# Reading a nanobody interface, one mutation at a time

Target, a LysR substrate-binding domain-containing protein from Pseudomonas: MLHSSEQNPSLDALRKDIADIVILPATVVGEHYLEHHQWSDHYVLVAARNEQAAQRSFVERVQNARYVAWRHPGIERLHQQLAAAQVRLVHRGELSCLETLLDLVAKRHCISILPSALLSAHAGDVQQIALPLPVTRQISIVARPTSLLSNAANAVIQALKKPPCLPVQRY

Starting binder, a nanobody (VHH): EVQLVESGGGQVETGGSLRLSCQASGSYSSIQFMAWFRQRPGKEREFVATIEVLDGAATYGSSVKGRFTISRDNAKSTVYLQMNSLKPEDTAVYYCYASSPRSISWGQGTQVTVSS

Predicted starting complex, target first:
């Protein structure tokens, strides 16, 4: 399987002064920026909505489906934690485009494991299934130090810190 | 949201047994897994055992397999960890964990100390 490290275009935008504030996983934040705030986001198994099956165990779902990983920062940690808990997946590949991956899941071509915050109640034909272990990632508001930001940028950061006003997933 | 309360921790001699309990309150019907994790002094938190609420299927960490048994009583919204043949290496804070599609929850932890 051929794959490359995902570029972090959000940090590039901050470096090039295109953006004042970016929201990204904390594992990719460099030393020249400050993390102004963090949330926790947990991972879930994502499968096509199955309106005919009442309930299936987690093991039945993962052993009977092809797994396609979402290529993102944190993928190695995710797979290490799953392996440590003896979660056996039938790996078939990776995709970096989340929308394409969700479409494949909805069309019953594969299952995946994705951060819950990236999935909306309107994701159509997908369902979320809990994992047997806590796998989480931290999502950070990253910007230059407060003294280097405009009042408007600082006000946006303060507004983003209010629970449950954490970032809303788009369709 | 689910709140988890652990009990049953304490001190025990090597070779002894303890039974931990974790009672869930709130939206128990949405919980798909309950589990135990532990954090030994100076170590990262590690997986101990998990049980699927629906069918009772259990999985164990390699260091406790054969000595520990996880079980559940859905009528009491409670999960148990029976710990037998305890060793000094089992000394840790034991945390209860619950997961549903929308959220995860942790207990406050209970101390288990195994003396020589």
């Amino acid at each position: 399987m051929l794959h490359s490290s995902e570029q972090n275009p959000s940090l590039d935008a901050l470096r090039k002064d295109i953006a004042d504030i970016v929201i990204l996983p904390a594992t990719v934040v460099g030393e020249h920026y400050l993390e102004h705030h963090q949330w926790s986001d947990h991972y879930v198994l994502v499968a096509a909505r199955n309106e005919q099956a009442a309930q299936r165990s987690f093991v039945e779902r993962v052993q009977n489906a092809r797994y396609v990983a979402w290529r993102h920062p944190g993928i190695e940690r995710l797979h290490q934690q799953l392996a440590a808990a003896q979660v056996r997946l039938v790996h078939r590949g990776e995709l970096s485009c989340l929308e394409t991956l969700l479409d494949l899941v909805a069309k019953r071509h594969c299952i995946s494991i994705l951060p819950s915050a990236l999935l909306s109640a309107h994701a159509g034909d997908v369902q979320q299934i809990a994992l047997p272990l806590p796998v989480t990632r931290q999502i950070s508001i990253v910007a230059r130090p407060t003294s280097l930001l405009s009042n408007a940028a600082n006000a946006v950061i303060q507004a983003l810190k209010k629970p449950p006003c954490l970032p809303v997933q788009r369709y | 949201e689910v709140q988890l309360v652990e009990s049953g921790g304490g001190q025990v001699e090597t070779g002894g047994s303890l039974r931990l309990s974790c009672q869930a309150s709130g939206s128990y019907s949405s919980i798909q897994f309950m589990a135990w994790f532990r954090q030994r002094p100076g170590k990262e938190r590690e997986f101990v055992a998990t049980i699927e609420v629906l069918d009772g299927a259990a999985t164990y960490g390699s260091s406790v397999k054969g000595r520990f048994t996880i079980s559940r009583d859905n009528a009491k919204s409670t999960v148990y960890l029976q710990m037998n043949s305890l060793k000094p290496e089992d000394t840790a804070v034991y945390y209860c964990y619950a997961s549903s599609p929308r959220s995860i929850s942790w207990g406050q932890g209970t101390q288990v100390t195994v003396s020589s």

Residues are counted straight along each chain, not by an antibody numbering scheme. Everything here is computed: no protein was made or tested, and both the structures and the binding effects are predictions.

The site on the target is mostly greasy. Its centre is a loop, A130, L131, P132, L133 and P134, with F58 and A85 from helices close by. Around this lie more polar residues: Q55, R56 and S57 in one loop, Q86 in another, and H42 and Q128 on strands.

In the starting model, all three CDRs of the binder take part. From CDR1, Q32 and F33 meet the central loop. From CDR2, T50 reaches P132, E52 reaches S57 and F58, L54 sits on Q55, and T59 meets Q86. From CDR3, Y97, S99, P101 and I104 run from P134 to H42. Framework residues F37, F47 and W106 add contacts with L133, A85 and P134.

Each mutant below is built on the current lead, the best design so far, and compared with it. The first lead is the starting binder.

## E52N

Problem: Binder residue E52, in CDR2, packs against target residues S57 and F58, and its side chain hydrogen-bonds to the backbone of F58. N is shorter and uncharged. State whether E52N is favourable or unfavourable for binding.

Solution: Unfavourable, by prediction. The model finds no dependable placement for N52, so its contacts can't be read. A likely reason is that the shorter side chain can't replace what E52 provides. The lead is unchanged.

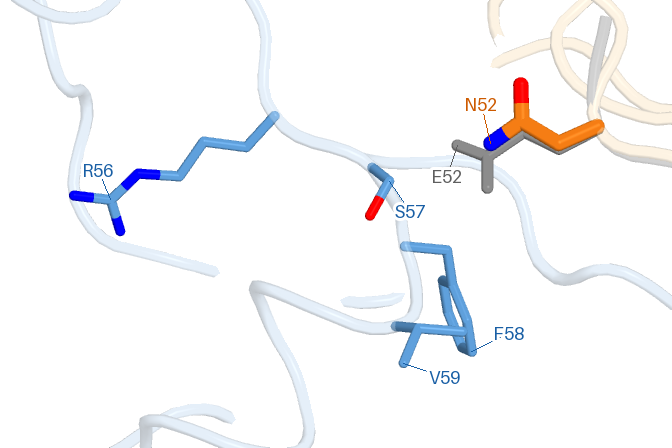
E52N laid onto the earlier design's pose, with the old side chain gray, the new one orange and target residues blue, including S57 and F58. In every panel, a dashed line is a polar contact in that particular model; the text follows the consensus of the predictions, so the two can differ.

## S99T

Problem: S99, in CDR3, uses its side chain to hydrogen-bond to the backbone of target L131. T keeps the hydroxyl and adds a methyl group. Would S99T likely compromise the hold of the binder on the target?

Solution: Unlikely; the predicted hold stays about the same. In the model, T99 loses the hydrogen bond but packs against A130. Perhaps one offsets the other. With no gain, S99 stays in the lead.

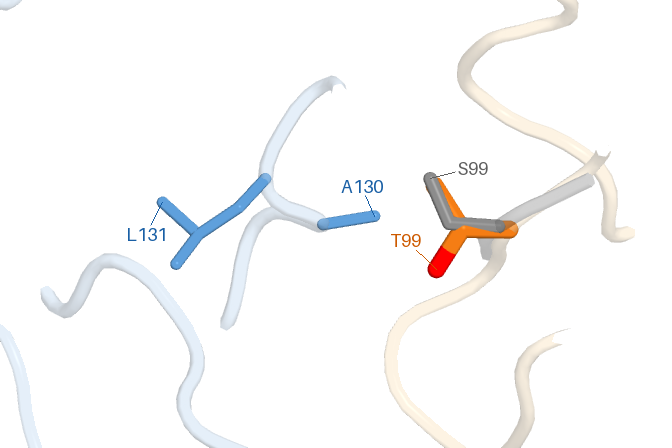
Close-up of S99T beside target residues A130 and L131.

## F33V

Problem: F33, in CDR1, lies against four target residues: F58, A130, L131 and P132. V is also nonpolar, but smaller and without a ring. What is the net effect on binding when the current lead is altered to give the F33V mutant?

Solution: A net loss in predicted binding. V33 has no reliable modelled position, so its own contacts remain unknown. The loss would fit a side chain too small to cover the greasy surface that F33 covers. F33 is kept.

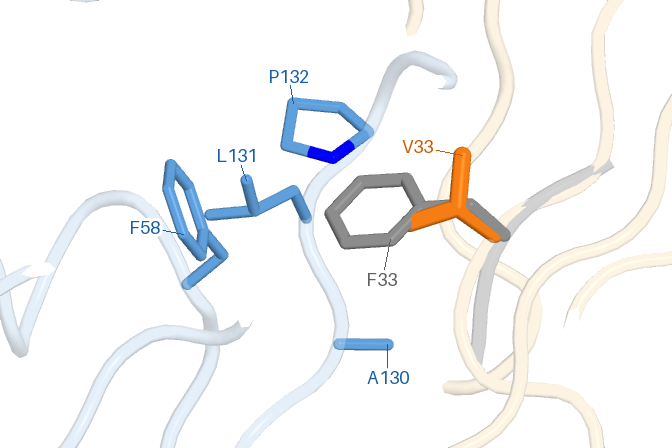
F33V laid onto the earlier design's pose, near target residues F58, A130, L131 and P132.

## S99W

Problem: Back to S99 and its side-chain hydrogen bond to the backbone of L131. This mutation swaps a small polar residue for the largest aromatic one. Tell me whether the S99W mutant gains or loses affinity for the target.

Solution: It is predicted to lose affinity. The modelled interface around W99 is too uncertain to interpret. Since T was tolerated here, sheer bulk is a plausible culprit. The lead still carries S99.

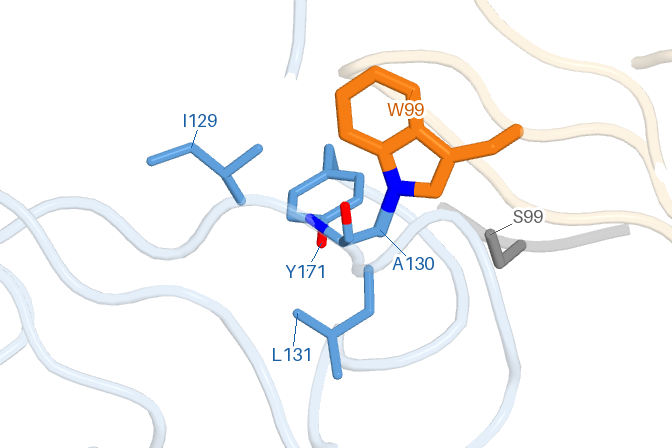
Close-up of S99W, with target residues I129, A130, L131 and Y171.

## Q32Y

Problem: Q32, in CDR1, packs on target A130 and hydrogen-bonds through its side chain to that residue's backbone. What does Q32Y do to the binder's affinity for the target?

Solution: Lowers it, the prediction says. No trustworthy pose emerges for Y32. The bulkier aromatic ring may not fit where the amide side chain of Q32 did. The mutation is dropped.

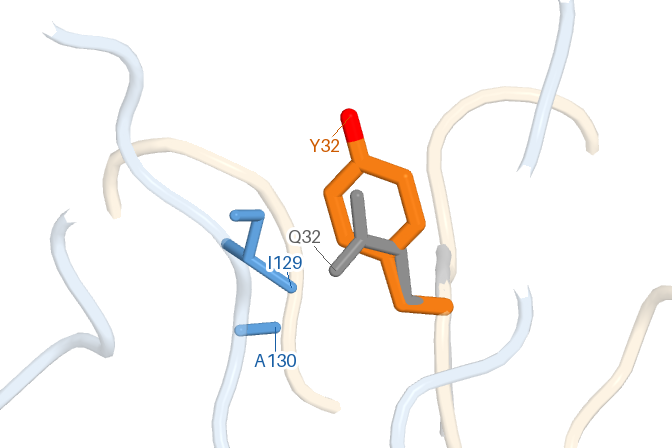
Q32Y laid onto the earlier design's pose, beside target residues I129 and A130.

## F33L

Problem: F33 again, with its contacts to F58, A130, L131 and P132. L is larger than V, and still nonpolar, but has no aromatic ring. State whether F33L is favourable or unfavourable for binding.

Solution: Unfavourable, by prediction. As with V, the model can't place the new residue with confidence. Both mutants lose the ring and some size, so either could explain the two losses. F33 remains.

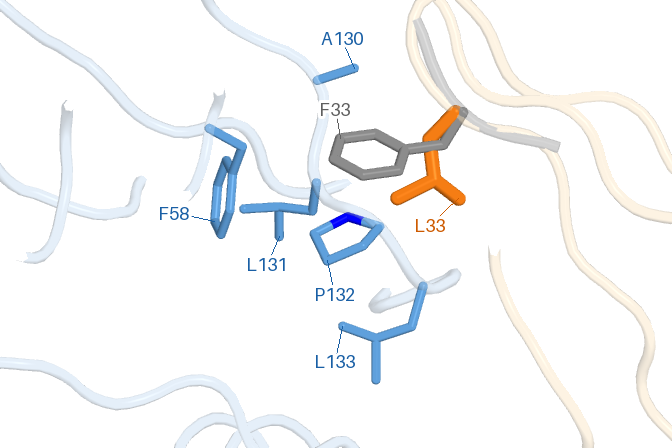
F33L laid onto the earlier design's pose, among target residues F58, A130, L131, P132 and L133.

## Y97W

Problem: Y97, in CDR3, packs on target L133 and P134, and its side chain hydrogen-bonds to the backbone of L133. W is larger and lacks the hydroxyl. Would Y97W likely compromise the hold of the binder on the target?

Solution: Unlikely; the hold is predicted to tighten, and by a large margin. W97 gives up the hydrogen bond and packs on P132 as well as L133 and P134. A less polar side chain probably suits this greasy stretch better. The Y97W mutant becomes the current lead.

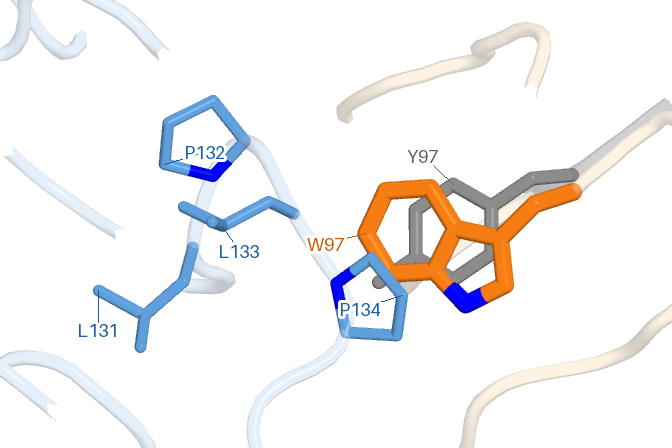
Close-up of Y97W against target residues L131, P132, L133 and P134.

## T50Y

Problem: T50, in CDR2, hydrogen-bonds through its side chain to the backbone of target P132. Y also has a hydroxyl, but on a much larger side chain. What is the net effect on binding when the current lead is altered to give the T50Y mutant?

Solution: A net loss in predicted binding, and a large one. Y50 packs on P132, but the hydrogen bond is gone. The added bulk probably costs more than the packing returns. T50 stays, alongside W97.

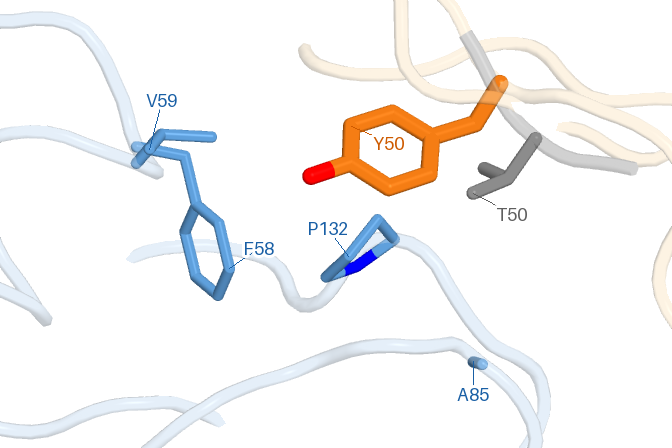
Close-up of T50Y, with target residues F58, V59, A85 and P132.

## L54M

Problem: L54, in CDR2, packs on target Q55. M is nonpolar too, and of similar size. Tell me whether the L54M mutant gains or loses affinity for the target.

Solution: Neither; predicted affinity is about unchanged. M54 packs on Q55 just as L54 does, as might be expected from two such similar side chains. L54 is retained.

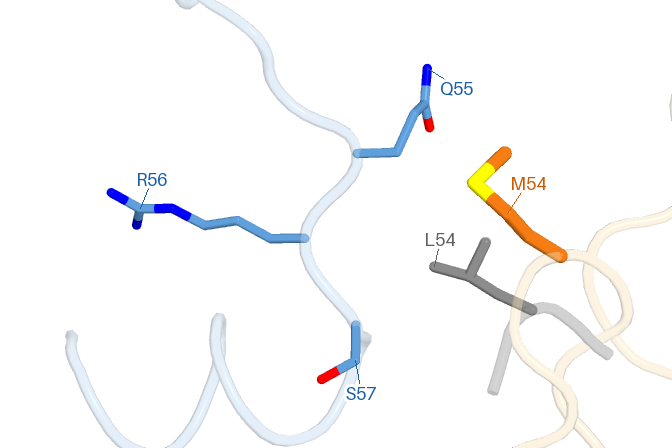
Close-up of L54M near target residues Q55, R56 and S57.

## D55T

Problem: D55, in CDR2, makes only slight contact with target S57. T removes the negative charge and brings a methyl group and a hydroxyl. What does D55T do to the binder's affinity for the target?

Solution: Raises it, plainly, according to the prediction. T55 now packs properly on S57. That contact may help, as may the loss of a charge that had no evident partner. The lead now carries T55 as well as W97.

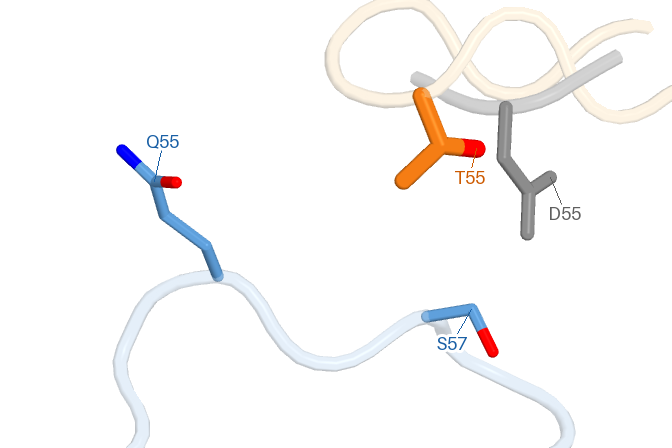
Close-up of D55T beside target residues Q55 and S57.

## P101V

Problem: P101, in CDR3, packs on target Q128, while its backbone hydrogen-bonds to H42. State whether P101V is favourable or unfavourable for binding.

Solution: Unfavourable, by prediction. Yet V101 keeps the backbone hydrogen bond and the packing on Q128, and even adds I129. The contacts don't explain this loss. P101 is kept.

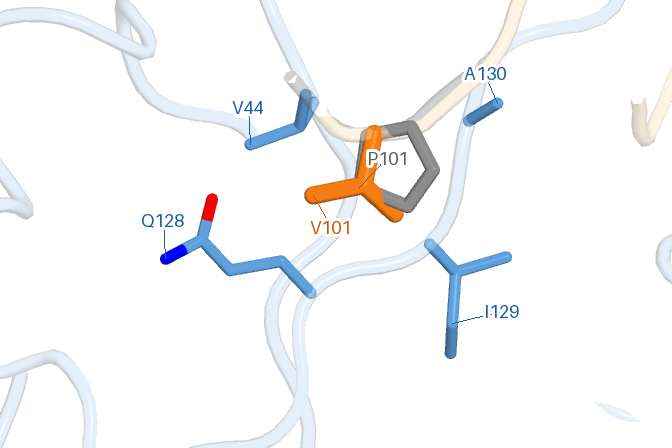
Close-up of P101V, with target residues V44, Q128, I129 and A130.

## S100R

Problem: S100, in CDR3, only grazes target H42 and A130. R is long and positively charged. Would S100R likely compromise the hold of the binder on the target?

Solution: Yes, likely compromising it, with a large predicted loss. R100 still only brushes A130 and no longer reaches H42. The extra bulk and charge appear to bring a cost with no contact to repay it. The lead keeps S100.

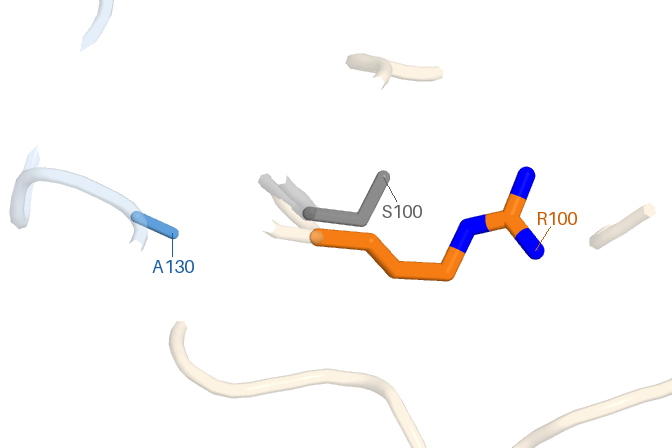
Close-up of S100R near target residue A130.

## S99E

Problem: S99 still hydrogen-bonds to the backbone of L131 in the current lead. E is longer and negatively charged. What is the net effect on binding when the current lead is altered to give the S99E mutant?

Solution: A net loss in predicted binding, and a large one. E99 has no pose clear enough to read. Like W, it is much bigger than S, and it also brings a charge to a largely nonpolar area; either may hurt. S99 holds its place.

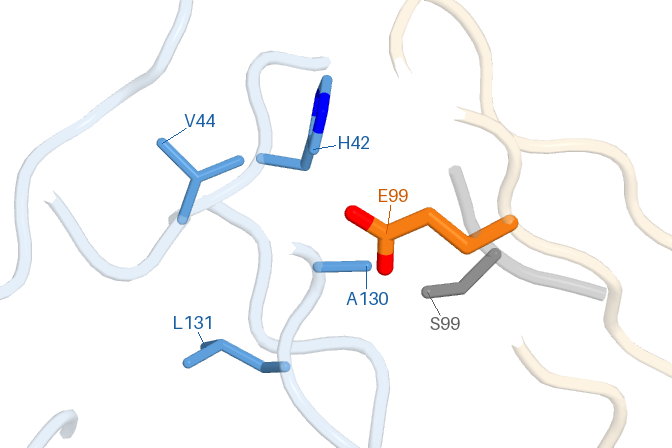
Close-up of S99E, with target residues H42, V44, A130 and L131.

## W97I

Problem: W97, which arrived with an earlier lead, packs on target P132, L133 and P134. I is nonpolar but much smaller, with no ring. Tell me whether the W97I mutant gains or loses affinity for the target.

Solution: It is predicted to gain affinity, plainly so. I97 itself touches only P134. Elsewhere, binder F47 now packs on A85 and I104 on P134, while S99 loses its hydrogen bond to L131. Perhaps the smaller side chain lets its neighbours settle closer, though the contact changes are mixed. I97 replaces W97, and T55 stays.

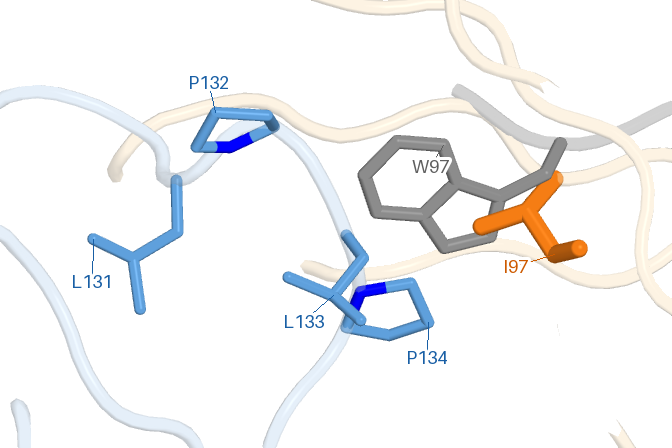
Close-up of W97I against target residues L131, P132, L133 and P134.

## A57V

Problem: A57, in CDR2, has no lasting contact with the target. V is somewhat larger. What does A57V do to the binder's affinity for the target?

Solution: Nothing meaningful; predicted affinity holds about steady. V57 finds no lasting contact either, which fits a position away from the interface. A57 stays.

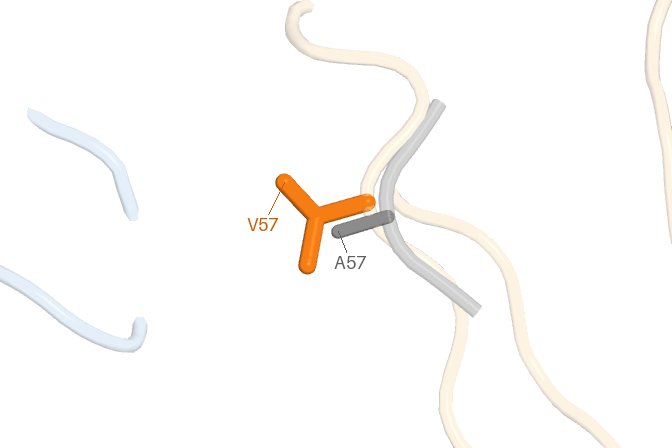
Close-up of A57V, where no target residue lies close enough to be drawn.

## P101V, on the lead with T55 and I97

Problem: The same mutation returns in a changed setting. P101 now packs on both Q128 and I129, with its backbone still hydrogen-bonded to H42. State whether P101V is favourable or unfavourable for binding.

Solution: Unfavourable again, by prediction. V101 keeps every one of those contacts, so they offer no explanation here either. The lead keeps P101.

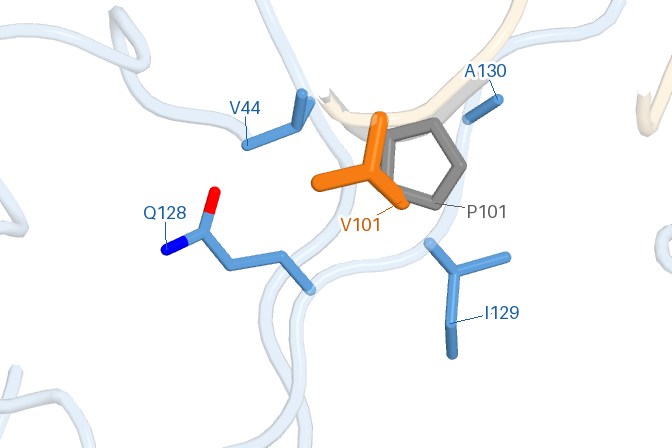
Close-up of P101V in the later lead, with target residues V44, Q128, I129 and A130.

## T50Y, on the lead with T55 and I97

Problem: T50 packs on P132 and hydrogen-bonds through its side chain to that residue's backbone. Position 97 now holds a smaller residue than when Y50 was first tried. Would T50Y likely compromise the hold of the binder on the target?

Solution: Yes, likely compromising it. Y50 packs on P132 without the hydrogen bond. S99 regains its bond to the backbone of L131, but I97 loses its packing on P134. Too much bulk at position 50 would fit both trials. T50 stays.

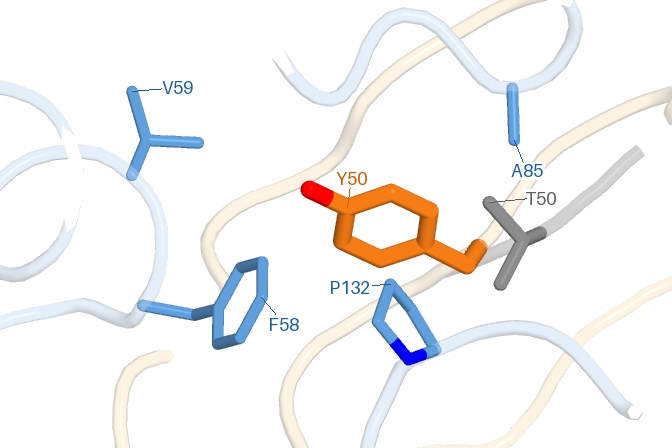
Close-up of T50Y in the later lead, with target residues F58, V59, A85 and P132.

## I31V

Problem: I31, in CDR1, has no lasting contact with the target. V is slightly smaller and equally nonpolar. What is the net effect on binding when the current lead is altered to give the I31V mutant?

Solution: No net effect to speak of, by prediction. V31 makes no lasting contact either, and so small a change away from the interface would be expected to matter little. I31 stays.

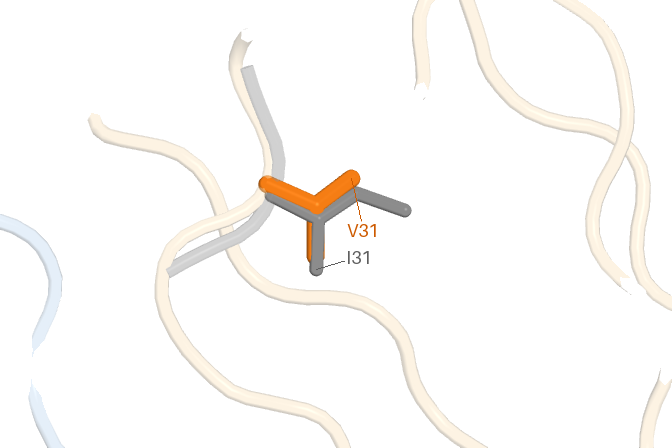
Close-up of I31V, where no target residue lies close enough to be drawn.

## The best design

The best design is the starting binder with D55T + Y97I, the isoleucine having come by way of tryptophan. It is predicted to bind far better than the start.

Best design: EVQLVESGGGQVETGGSLRLSCQASGSYSSIQFMAWFRQRPGKEREFVATIEVLTGAATYGSSVKGRFTISRDNAKSTVYLQMNSLKPEDTAVYYCIASSPRSISWGQGTQVTVSS

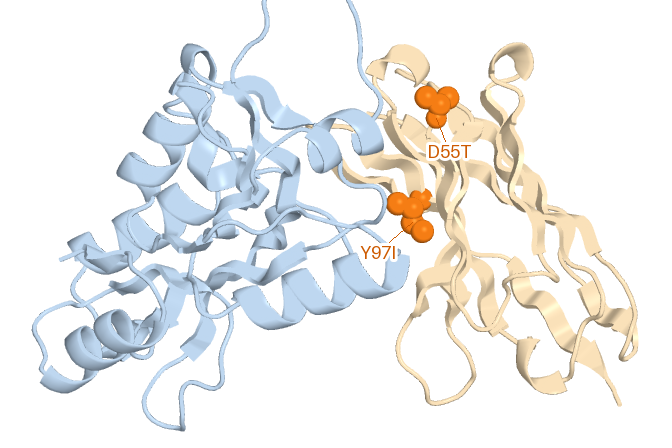
The whole complex, target pale blue and binder pale orange, with the side chains that differ from the start shown as orange spheres.

## What this target wants from a binder

The predictions favour a nonpolar side chain at position 97, facing the greasy loop around P134. W and I both improve on what they replace, so bulk alone isn't the key. At position 33, they favour F over smaller, ringless V and L against F58 and the 130 to 132 stretch.

Around that core, a few polar side chains seem worth keeping: Q32 for the backbone of A130, T50 for that of P132, and E52 for that of F58. Replacing any of them is predicted to hurt. T55, beside S57, is favoured over D.

Position 99 should stay small: S and T look equal, while W and E lose. The hydrogen bond from S99 seems dispensable, since it is absent from the best design. At position 100, avoid R. P101 is best kept, for reasons the contacts don't reveal.

Position 54 accepts L or M, and the single changes tried at 31 and 57, away from the target, look neutral. F37, F47, T59 and I104 also touch the target, but they were never varied, so their needs remain open.